The antibody covers a patch of ATG12 where an exposed strand lies beside a helix and a loop. The middle of this surface is hydrophobic, and its rim is rich in lysine and arginine. The target, a ubiquitin-like protein, comes from Gamasina mites.

Target sequence: MEGVPEKIDVLLKPTGDAPILKIQKFSVRSELPVSDLVLNIKKLAKLQPSESVFLYVNQAFAPALDEKLATLFEVYATNGKLVLHYATTEAWG

Starting antibody variable domains: VH: EVKLVESGGGLVKPGGSLKLSCAASGFTFSDYNMSWVRQSPEKRLEWVAEVGANGLMEYYPDTVTGRFTISRDNAKNILYLEMSSLRSEDTAMYYCTRDRGPDSPERVFEYWGQGTLVTVSA VL: DILLTQSPASLSASVGETVTITCRASENDGSDTAWYQQKQGKSPQLLVYNADNLAEGVPSRFSGSGSDTQFSLKINTLQPEDFGTYYCQHDYNNLPTFGGGTKLEIK

This is the structural model for those sequences.
């Protein structure tokens, strides 16, 4: 958490068949867990509670749901932004 | 009785700053996402900011990104809009709005305050 | 981005008439229209959501309809309190977007 701003810039990009959000840039409190971000994406994309959203860092791996965005920002942010991809189908299977 | 009361509008020069407030009552403020919607002198409506119920996530259209900051104080039931680098096209009536709630998947602005006027003029 | 085109831009009608206001979306965004009424000097008020659901307290002479790119608000038997400006709105994939408005005046 040290050295990470209280609010961080997150860029959410769709992948696969995920609904496109017209606004993809978000200011997010760095203490937000991945699970809460997933719930917010579901609401913004108008998905039903029974539908799933999967988040990926660099389209390569899914962070743990209890991981804080501060930790992801510290490790993976580039140019002051944390880029995350979201999908409605799990990529690993 | 849902009640939203905006304040803090006024006359400001281009490049200036202003902070709007909205006092909320009559509902559990922390259960609802809150937005600001503005109406231009030409009567066009534009959504300009939303903050989530817990205050942890906010977003904006491109027209105001980097210049406007929405925030909320759930202990005081106040919604804020900090505006900077103001331009003449930001001249508008600014409305505090509450969405229809968790049962509505679409953003629908169910309650509106009376508005507060911001005029940006040299 | 989506463009919502309301027709007509203005309309004159008499008390007791039935009028229809339309909202056309430039593309099918999967959203259903909300409708707002704004009386002179007042803030907008929600009338209809999800295309055809009346908000609480809205008289049954109002009705909404439509799907895809074509939506309508119908006002049966106009009353004196119905004059004002009507706006349609879509939630275009987390970008709320409003139509340009239709001004309804008494003849």
């Amino acid at each position: 958490m040290e050295g990470v701003p209280e609010k961080i810039d997150v860029l959410l990009k769709p992948t696969g068949d995920a609904p496109i959000l017209k606004i993809q840039k978000f200011s997010v409190r760095s203490e937000l867990p991945v699970s809460d971000l997933v719930l917010n994406i579901k609401k913004l994309a108008k998905l039903q509670p029974s539908e799933s959203v999967f988040l990926y860092v660099n389209q390569a791996f899914a962070p743990a749901l209890d991981e804080k965005l501060a930790t992801l920002f510290e490790v993976y942010a580039t140019n002051g932004k944390l880029v995350l991809h979201y999908a409605t189908t799990e990529a690993w299977g | 009785e849902v009640k939203l009361v905006e304040s803090g509008g006024g006359l400001v020069k281009p490049g200036g700053s202003l902070k709007l407030s909205c006092a909320a009552s009559g509902f559990t403020f922390s259960d609802y996402n809150m937005s600001w919607v503005r109406q231009s002198p030409e009567k066009r409506l534009e959504w300009v900011a939303e903050v989530g119920a817990n205050g942890l996530m906010e977003y904006y259209p491109d027209t105001v990104t980097g210049r406007f900051t929405i925030s909320r104080d759930n202990a005081k039931n106040i919604l804020y809009l900090e505006m900077s680098s103001l331009r003449s096209e930001d001249t508008a009536m600014y409305y505090c709005t509450r969405d229809r709630g968790p049962d509505s998947p679409e953003r629908v602005f169910e309650y509106w305050g009376q508005g507060t006027l911001v005029t940006v003029s040299a | 981005d989506i463009l919502l085109t309301q027709s007509p831009a203005s309309l004159s009608a008499s008390v007791g008439e039935t009028v229809t206001i339309t909202c056309r979306a430039s593309e099918n965004d999967g959203s259903d229209t909300a409708w707002y009424q704004q009386k002179q000097g007042k803030s907008p008020q929600l009338l209809v959501y999800n295309a055809d659901n009346l908000a609480e307290g809205v008289p049954s002479r109002f009705s909404g309809s439509g799907s895809d790119t074509q939506f309508s608000l119908k006002i049966n038997t106009l009353q004196p309190e119905d004059f004002g400006t009507y706006y349609c709105q879509h939630d275009y994939n987390n970008l709320p977007t409003f139509g340009g408005g239709t001004k309804l005046e008494i003849k």

All structures and binding outcomes here come from computation; none has been measured. Numbering runs sequentially along each chain, rather than by an antibody scheme. Antibody residues are labelled heavy-chain or light-chain, and all others are the target's. Each mutant is built on and compared with the incumbent, the best design so far.

## Mutant 1

Arginine goes in place of heavy-chain Leu56, which touches Arg29 and Leu32, and phenylalanine in place of light-chain Leu95, which touches Lys22 and Ile23. Predicted affinity decreases sharply. Both keep those partners, and the arginine adds a salt bridge to Asp36, so the contacts leave the drop unexplained.

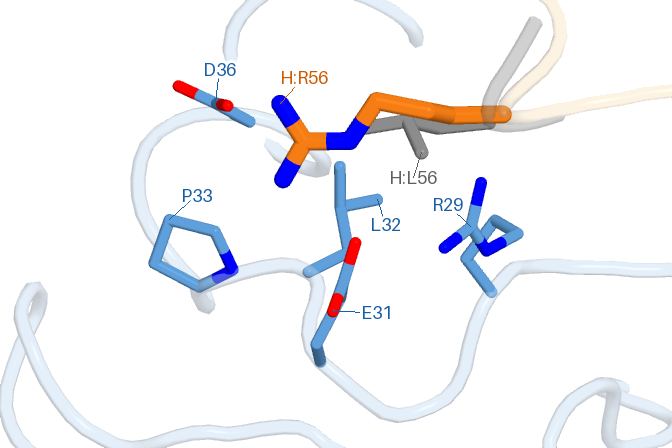
Arginine in place of heavy-chain Leu56 near Arg29 and Asp36, with the old side chain gray, the new orange and the target's residues blue. The close-ups each come from a single predicted structure, whose polar contacts are dashed; some don't hold up in repeat predictions, and the text doesn't count them.

## Mutant 2

This mutant has aspartate in place of both heavy-chain Glu58, which forms a salt bridge with Lys7, and heavy-chain Glu106, which grazes Lys46. Predicted affinity increases, making it the incumbent. Each aspartate forms a salt bridge with its lysine. Shorter acids may position their charges better, though either could be responsible.

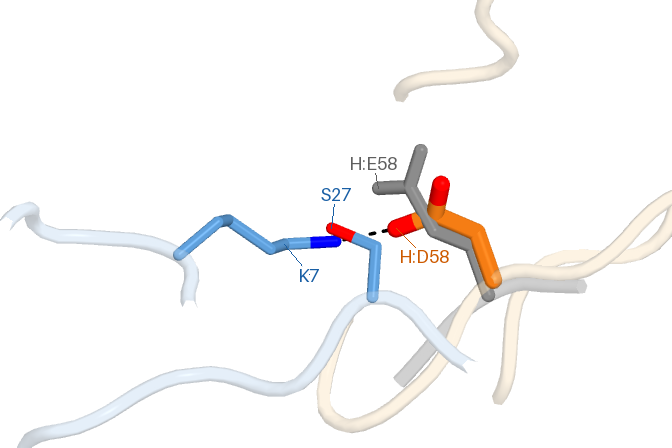
Aspartate in place of heavy-chain Glu58, beside Lys7 and Ser27.

## Mutant 3

Aspartate goes in place of heavy-chain Tyr59, which rests on Ile23, Phe26 and Leu44, and of light-chain Asn93, which touches Leu21 and Lys22. The result is a large decrease in predicted affinity, with no reliable pose. Burying a charge among hydrophobic residues is a plausible cause.

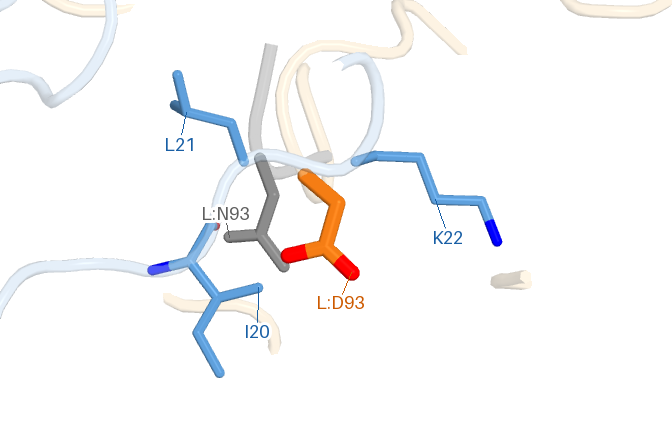
Aspartate in place of light-chain Asn93, overlaid on the earlier pose near Ile20, Leu21 and Lys22.

## Mutant 4

Here glutamine stands in place of heavy-chain Asp58, and glutamate in place of heavy-chain Asp106, the partners of Lys7 and Lys46. Predicted affinity decreases steeply. The glutamine hydrogen-bonds to Ser27 and the glutamate still touches Lys46, but both salt bridges disappear, which probably accounts for the loss.

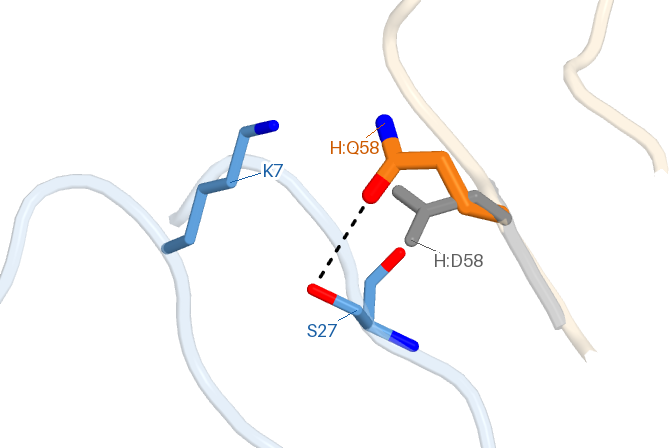
Glutamine in place of heavy-chain Asp58, with Lys7 and Ser27.

## Mutant 5

Tyrosine goes in place of light-chain Asn93, beside Leu21 and Lys22, and glutamate in place of light-chain Asn94, which hydrogen-bonds to the backbone of Lys22 and Ile23. Predicted affinity decreases greatly, and the complex cannot be modelled with confidence. Larger side chains may not fit this close to the target's loop.

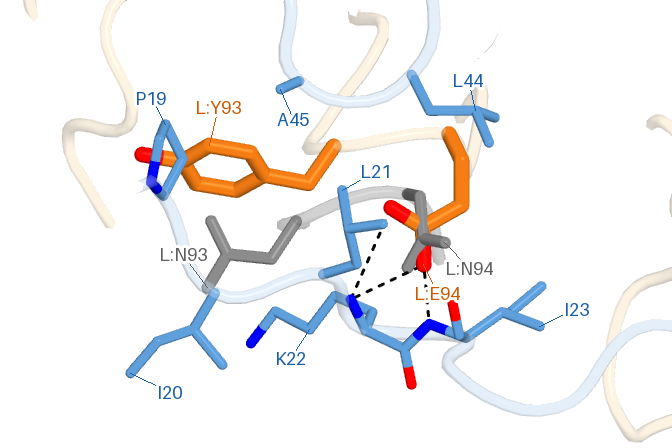
Tyrosine and glutamate in place of light-chain Asn93 and Asn94, along Leu21, Lys22 and Ile23.

## Mutant 6

The replacements are arginine in place of heavy-chain Gly55 and glycine in place of light-chain Asp91, whose backbones hydrogen-bond to Lys7 and Lys46 respectively. Predicted affinity decreases. Both bonds vanish, and the arginine lands beside Arg29, where like charges probably repel.

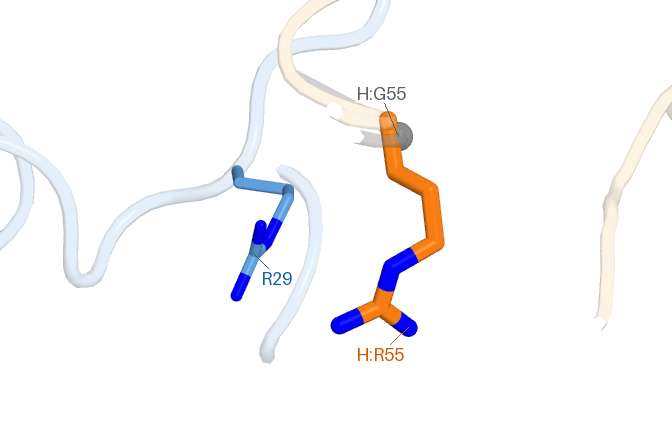
Arginine in place of heavy-chain Gly55, next to Arg29.

## Mutant 7

Phenylalanine goes in place of heavy-chain Tyr59, over Ile23, Phe26 and Leu44, and tyrosine in place of light-chain Ser31, which only brushes Lys46. Predicted affinity holds about steady, so the incumbent stays. The phenylalanine keeps all three partners, suggesting the hydroxyl is dispensable. The new tyrosine leans on Lys46, while light-chain Asp91 loses its bond there.

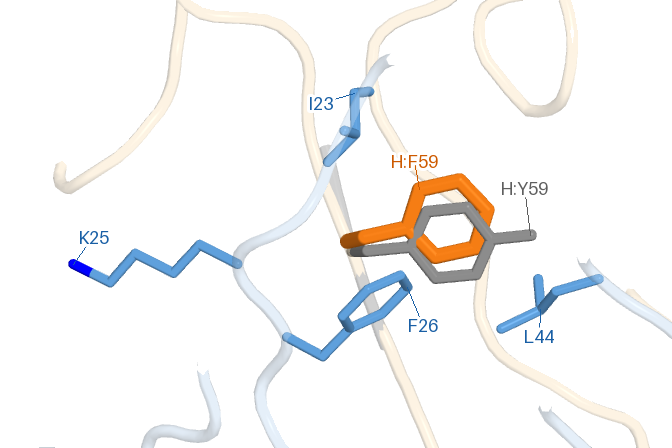
Phenylalanine in place of heavy-chain Tyr59, against Ile23, Phe26 and Leu44.

## Mutant 8

This mutant puts valine in place of heavy-chain Leu56, now touching Leu32, Asp36 and Asn40, and leucine in place of heavy-chain Asp58, the partner of Lys7. Predicted affinity decreases. Both keep their backbone hydrogen bonds, but the salt bridges to Lys7 and Lys46 go. New bonds to Lys43 apparently cannot compensate.

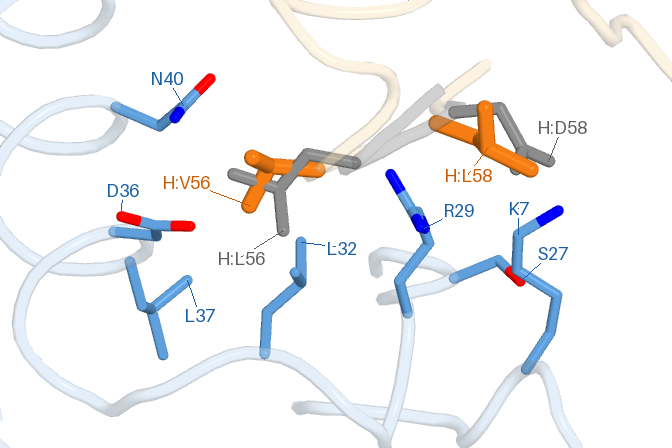
Valine and leucine in place of heavy-chain Leu56 and Asp58, near Lys7, Ser27 and Leu32.

## Mutant 9

Threonine goes in place of heavy-chain Asp58, paired with Lys7, and methionine in place of light-chain Asn94, bonded to the loop's backbone. Predicted affinity decreases heavily, and no trustworthy pose emerges. The likely cost is losing two polar anchors at once.

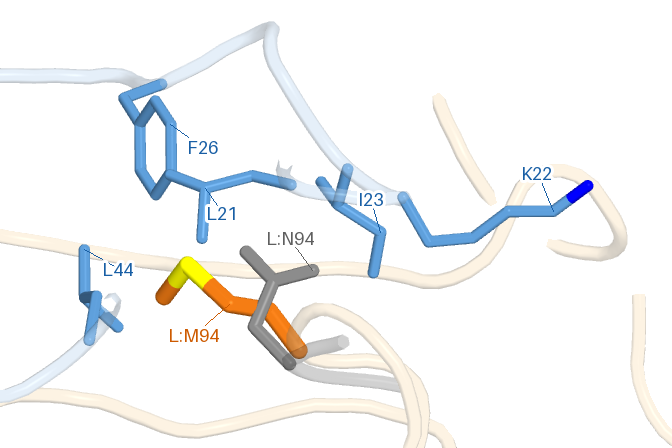
Methionine in place of light-chain Asn94, overlaid on the earlier pose near Leu21, Lys22 and Ile23.

## Mutant 10

Next come proline in place of heavy-chain Gly55, bonded to Lys7, and lysine in place of heavy-chain Arg107, which skims Leu44. Predicted affinity decreases. Neither newcomer holds a stable contact. Glycine may allow a backbone shape that other residues resist.

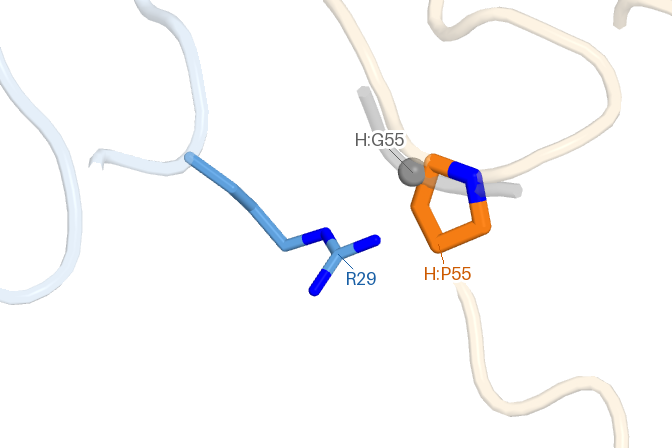
Proline in place of heavy-chain Gly55, near Arg29.

## Mutant 11

Glycine goes in place of light-chain Asn93 and isoleucine in place of light-chain Asn94, both hydrogen-bonded to the loop around Lys22. There is a decrease in predicted affinity. The glycine keeps only its backbone bond, while the isoleucine reaches Phe26 and Leu44 but forms no hydrogen bonds. Extra hydrophobic contact seems a poor trade for them.

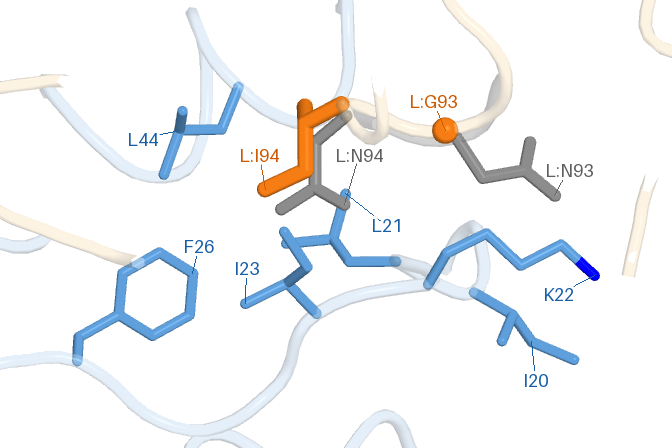
Glycine and isoleucine in place of light-chain Asn93 and Asn94, near Lys22, Ile23, Phe26 and Leu44.

## Mutant 12

This mutant carries glycine in place of heavy-chain Tyr59, on the hydrophobic center, and tyrosine in place of light-chain Asp91, bonded to Lys46. Predicted affinity decreases by a wide margin. Both new residues hardly reach the target. Salt bridges form elsewhere, to Lys43 and Lys46, but probably cannot offset the missing ring.

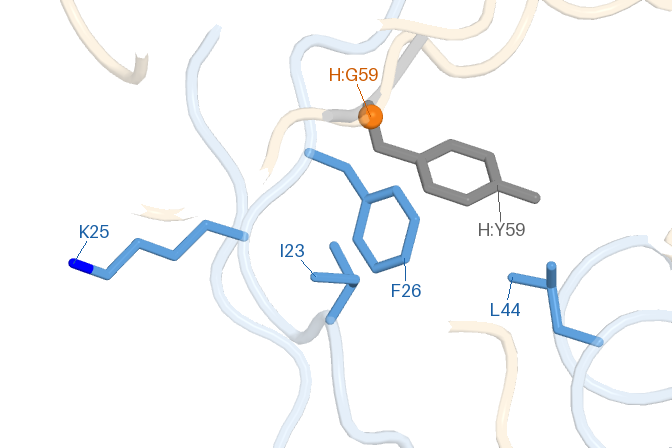
Glycine in place of heavy-chain Tyr59, facing Ile23, Phe26 and Leu44.

## Mutant 13

Phenylalanine goes in place of heavy-chain Gly52, which has no lasting contact, and tryptophan in place of heavy-chain Tyr59, over Ile23, Phe26 and Leu44. Predicted affinity increases, and this becomes the incumbent. The tryptophan keeps those partners, while the phenylalanine settles against Asn40, Lys43 and Leu44 on the helix. Together the rings probably bury more surface, though their shares cannot be separated.

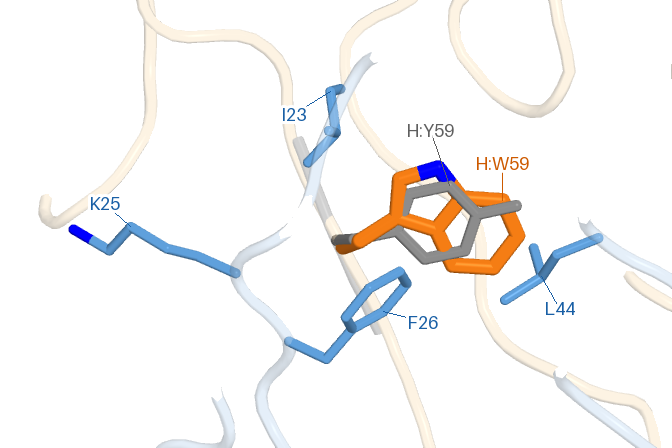
Tryptophan in place of heavy-chain Tyr59, with Ile23, Phe26 and Leu44.

## Mutant 14

Isoleucine goes in place of heavy-chain Trp59, on the hydrophobic center; tyrosine in place of heavy-chain Arg107, now bonded to the Leu44 backbone; and aspartate in place of light-chain Ser31, which grazes Lys46. Predicted affinity decreases. The isoleucine falls short of Leu44, and the other two make no consistent contact. A branched side chain seems to cover this patch less well than a ring.

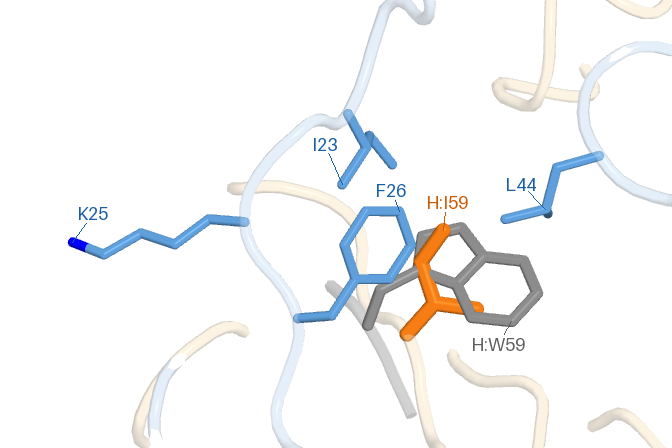
Isoleucine in place of heavy-chain Trp59, near Ile23, Phe26 and Leu44.

## Mutant 15

The replacements are histidine in place of heavy-chain Phe52, against the helix; valine in place of heavy-chain Asn54, which brushes Leu32 and Asp36; and glutamine in place of light-chain Asp91, now salt-bridged to Lys46. A large decrease in predicted affinity follows. The histidine only hydrogen-bonds to Asn40, the valine skims Arg29, and the glutamine lets go of Lys46. Lost packing and lost charge pairing probably both contribute.

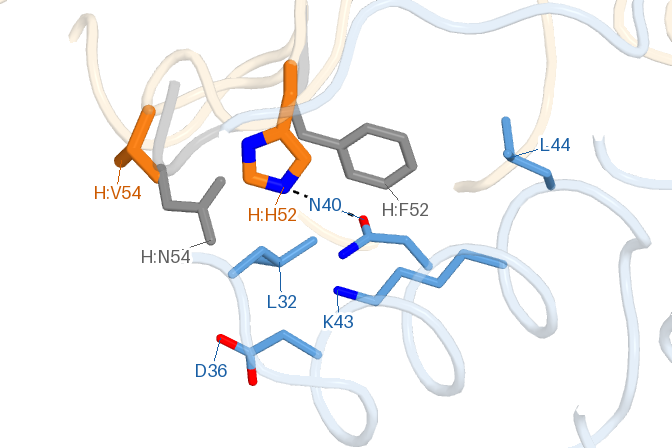
Histidine and valine in place of heavy-chain Phe52 and Asn54, near Asp36, Asn40, Lys43 and Leu44.

## Mutant 16

Isoleucine goes in place of both heavy-chain Leu56, touching Arg29, Glu31 and Leu32, and heavy-chain Arg107, bonded to Leu44. Predicted affinity is essentially unchanged, and the incumbent remains. The first isoleucine keeps the backbone bond to Arg29 and shifts toward Asp36 and Asn40. The second makes no stable contact, so the arginine's bond appears expendable.

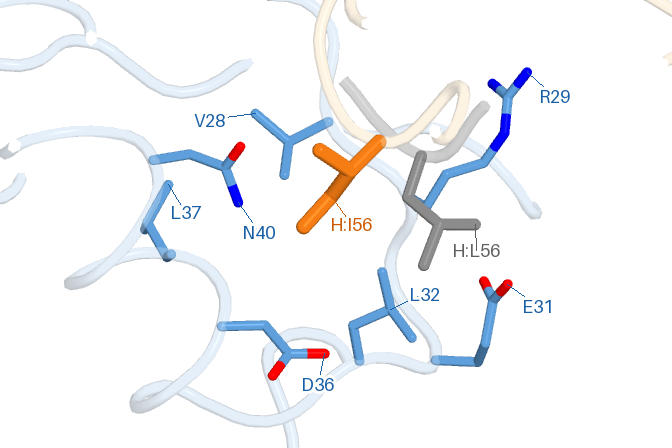
Isoleucine in place of heavy-chain Leu56, among Arg29, Leu32, Asp36 and Asn40.

## Mutant 17

Methionine goes in place of heavy-chain Asn33, which has no regular contact; lysine in place of heavy-chain Asn54, which grazes Leu32 and Asp36; and aspartate in place of heavy-chain Leu56, against Arg29, Glu31 and Leu32. Predicted affinity increases, giving a new incumbent. The aspartate hydrogen-bonds to Asn40, the lysine's backbone bonds to Arg29, and heavy-chain Gly55 regains a bond to Lys7. This richer network may explain the gain, though no replacement is tested alone. The methionine makes no steady contact.

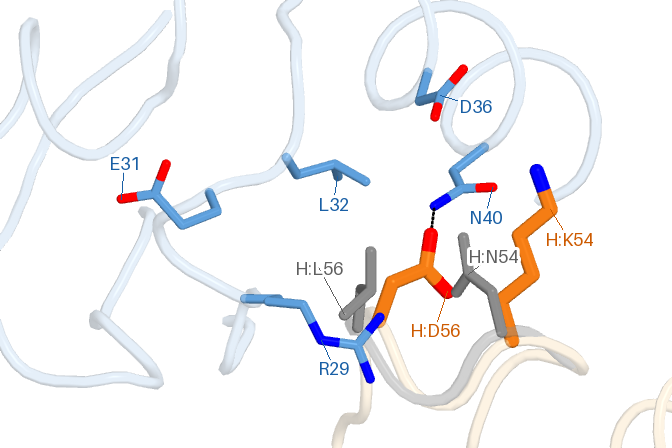
Lysine and aspartate in place of heavy-chain Asn54 and Leu56, near Arg29, Leu32 and Asn40.

## What this target wants

The best design overall is mutant 17, which also carries the replacements from mutants 2 and 13. Its predicted affinity is far above the starting antibody's, its interface is modelled with confidence, and its light chain is unchanged.

Final sequences: VH: EVKLVESGGGLVKPGGSLKLSCAASGFTFSDYMMSWVRQSPEKRLEWVAEVFAKGDMDWYPDTVTGRFTISRDNAKNILYLEMSSLRSEDTAMYYCTRDRGPDSPDRVFEYWGQGTLVTVSA VL: DILLTQSPASLSASVGETVTITCRASENDGSDTAWYQQKQGKSPQLLVYNADNLAEGVPSRFSGSGSDTQFSLKINTLQPEDFGTYYCQHDYNNLPTFGGGTKLEIK

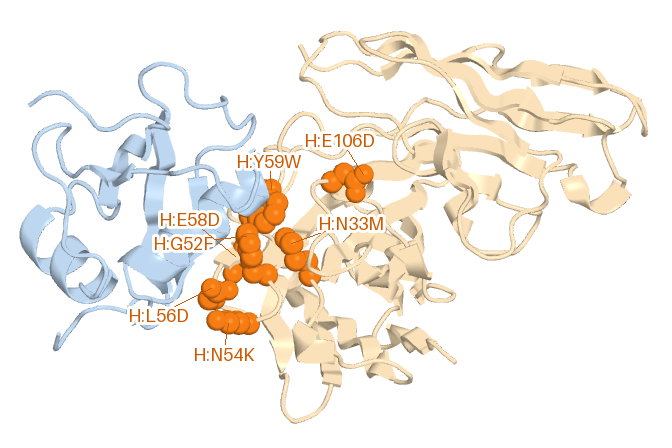
The final complex, with the target pale blue, the antibody pale orange and side chains that differ from the start as orange spheres.

Every mutant combines replacements, so these lessons are inferences. The predictions favor an aromatic ring at heavy-chain 59 over Ile23, Phe26 and Leu44, with heavy-chain Phe52 against the helix and heavy-chain Met57 on Phe26, Val28 and Leu37.

Around that center they favor acids facing lysines: heavy-chain Asp58 for Lys7 and light-chain Asp91 for Lys46. Heavy-chain Asp106 is less certain, since its salt bridge is absent from the final model. Hydrogen bonds complete the interface, with heavy-chain residues 54 to 58 following the strand at Ser27 and Arg29, and light-chain Asn93 and Asn94 holding the loop's backbone. Heavy-chain 56 accepts leucine, isoleucine or aspartate, and heavy-chain 55 does best as glycine.

The predictions disfavor removing the ring at heavy-chain 59, neutralizing the acids at heavy-chain 58 or light-chain 91, placing arginine beside Arg29, and trading the two light-chain asparagines for other side chains, even ones that touch more of the target.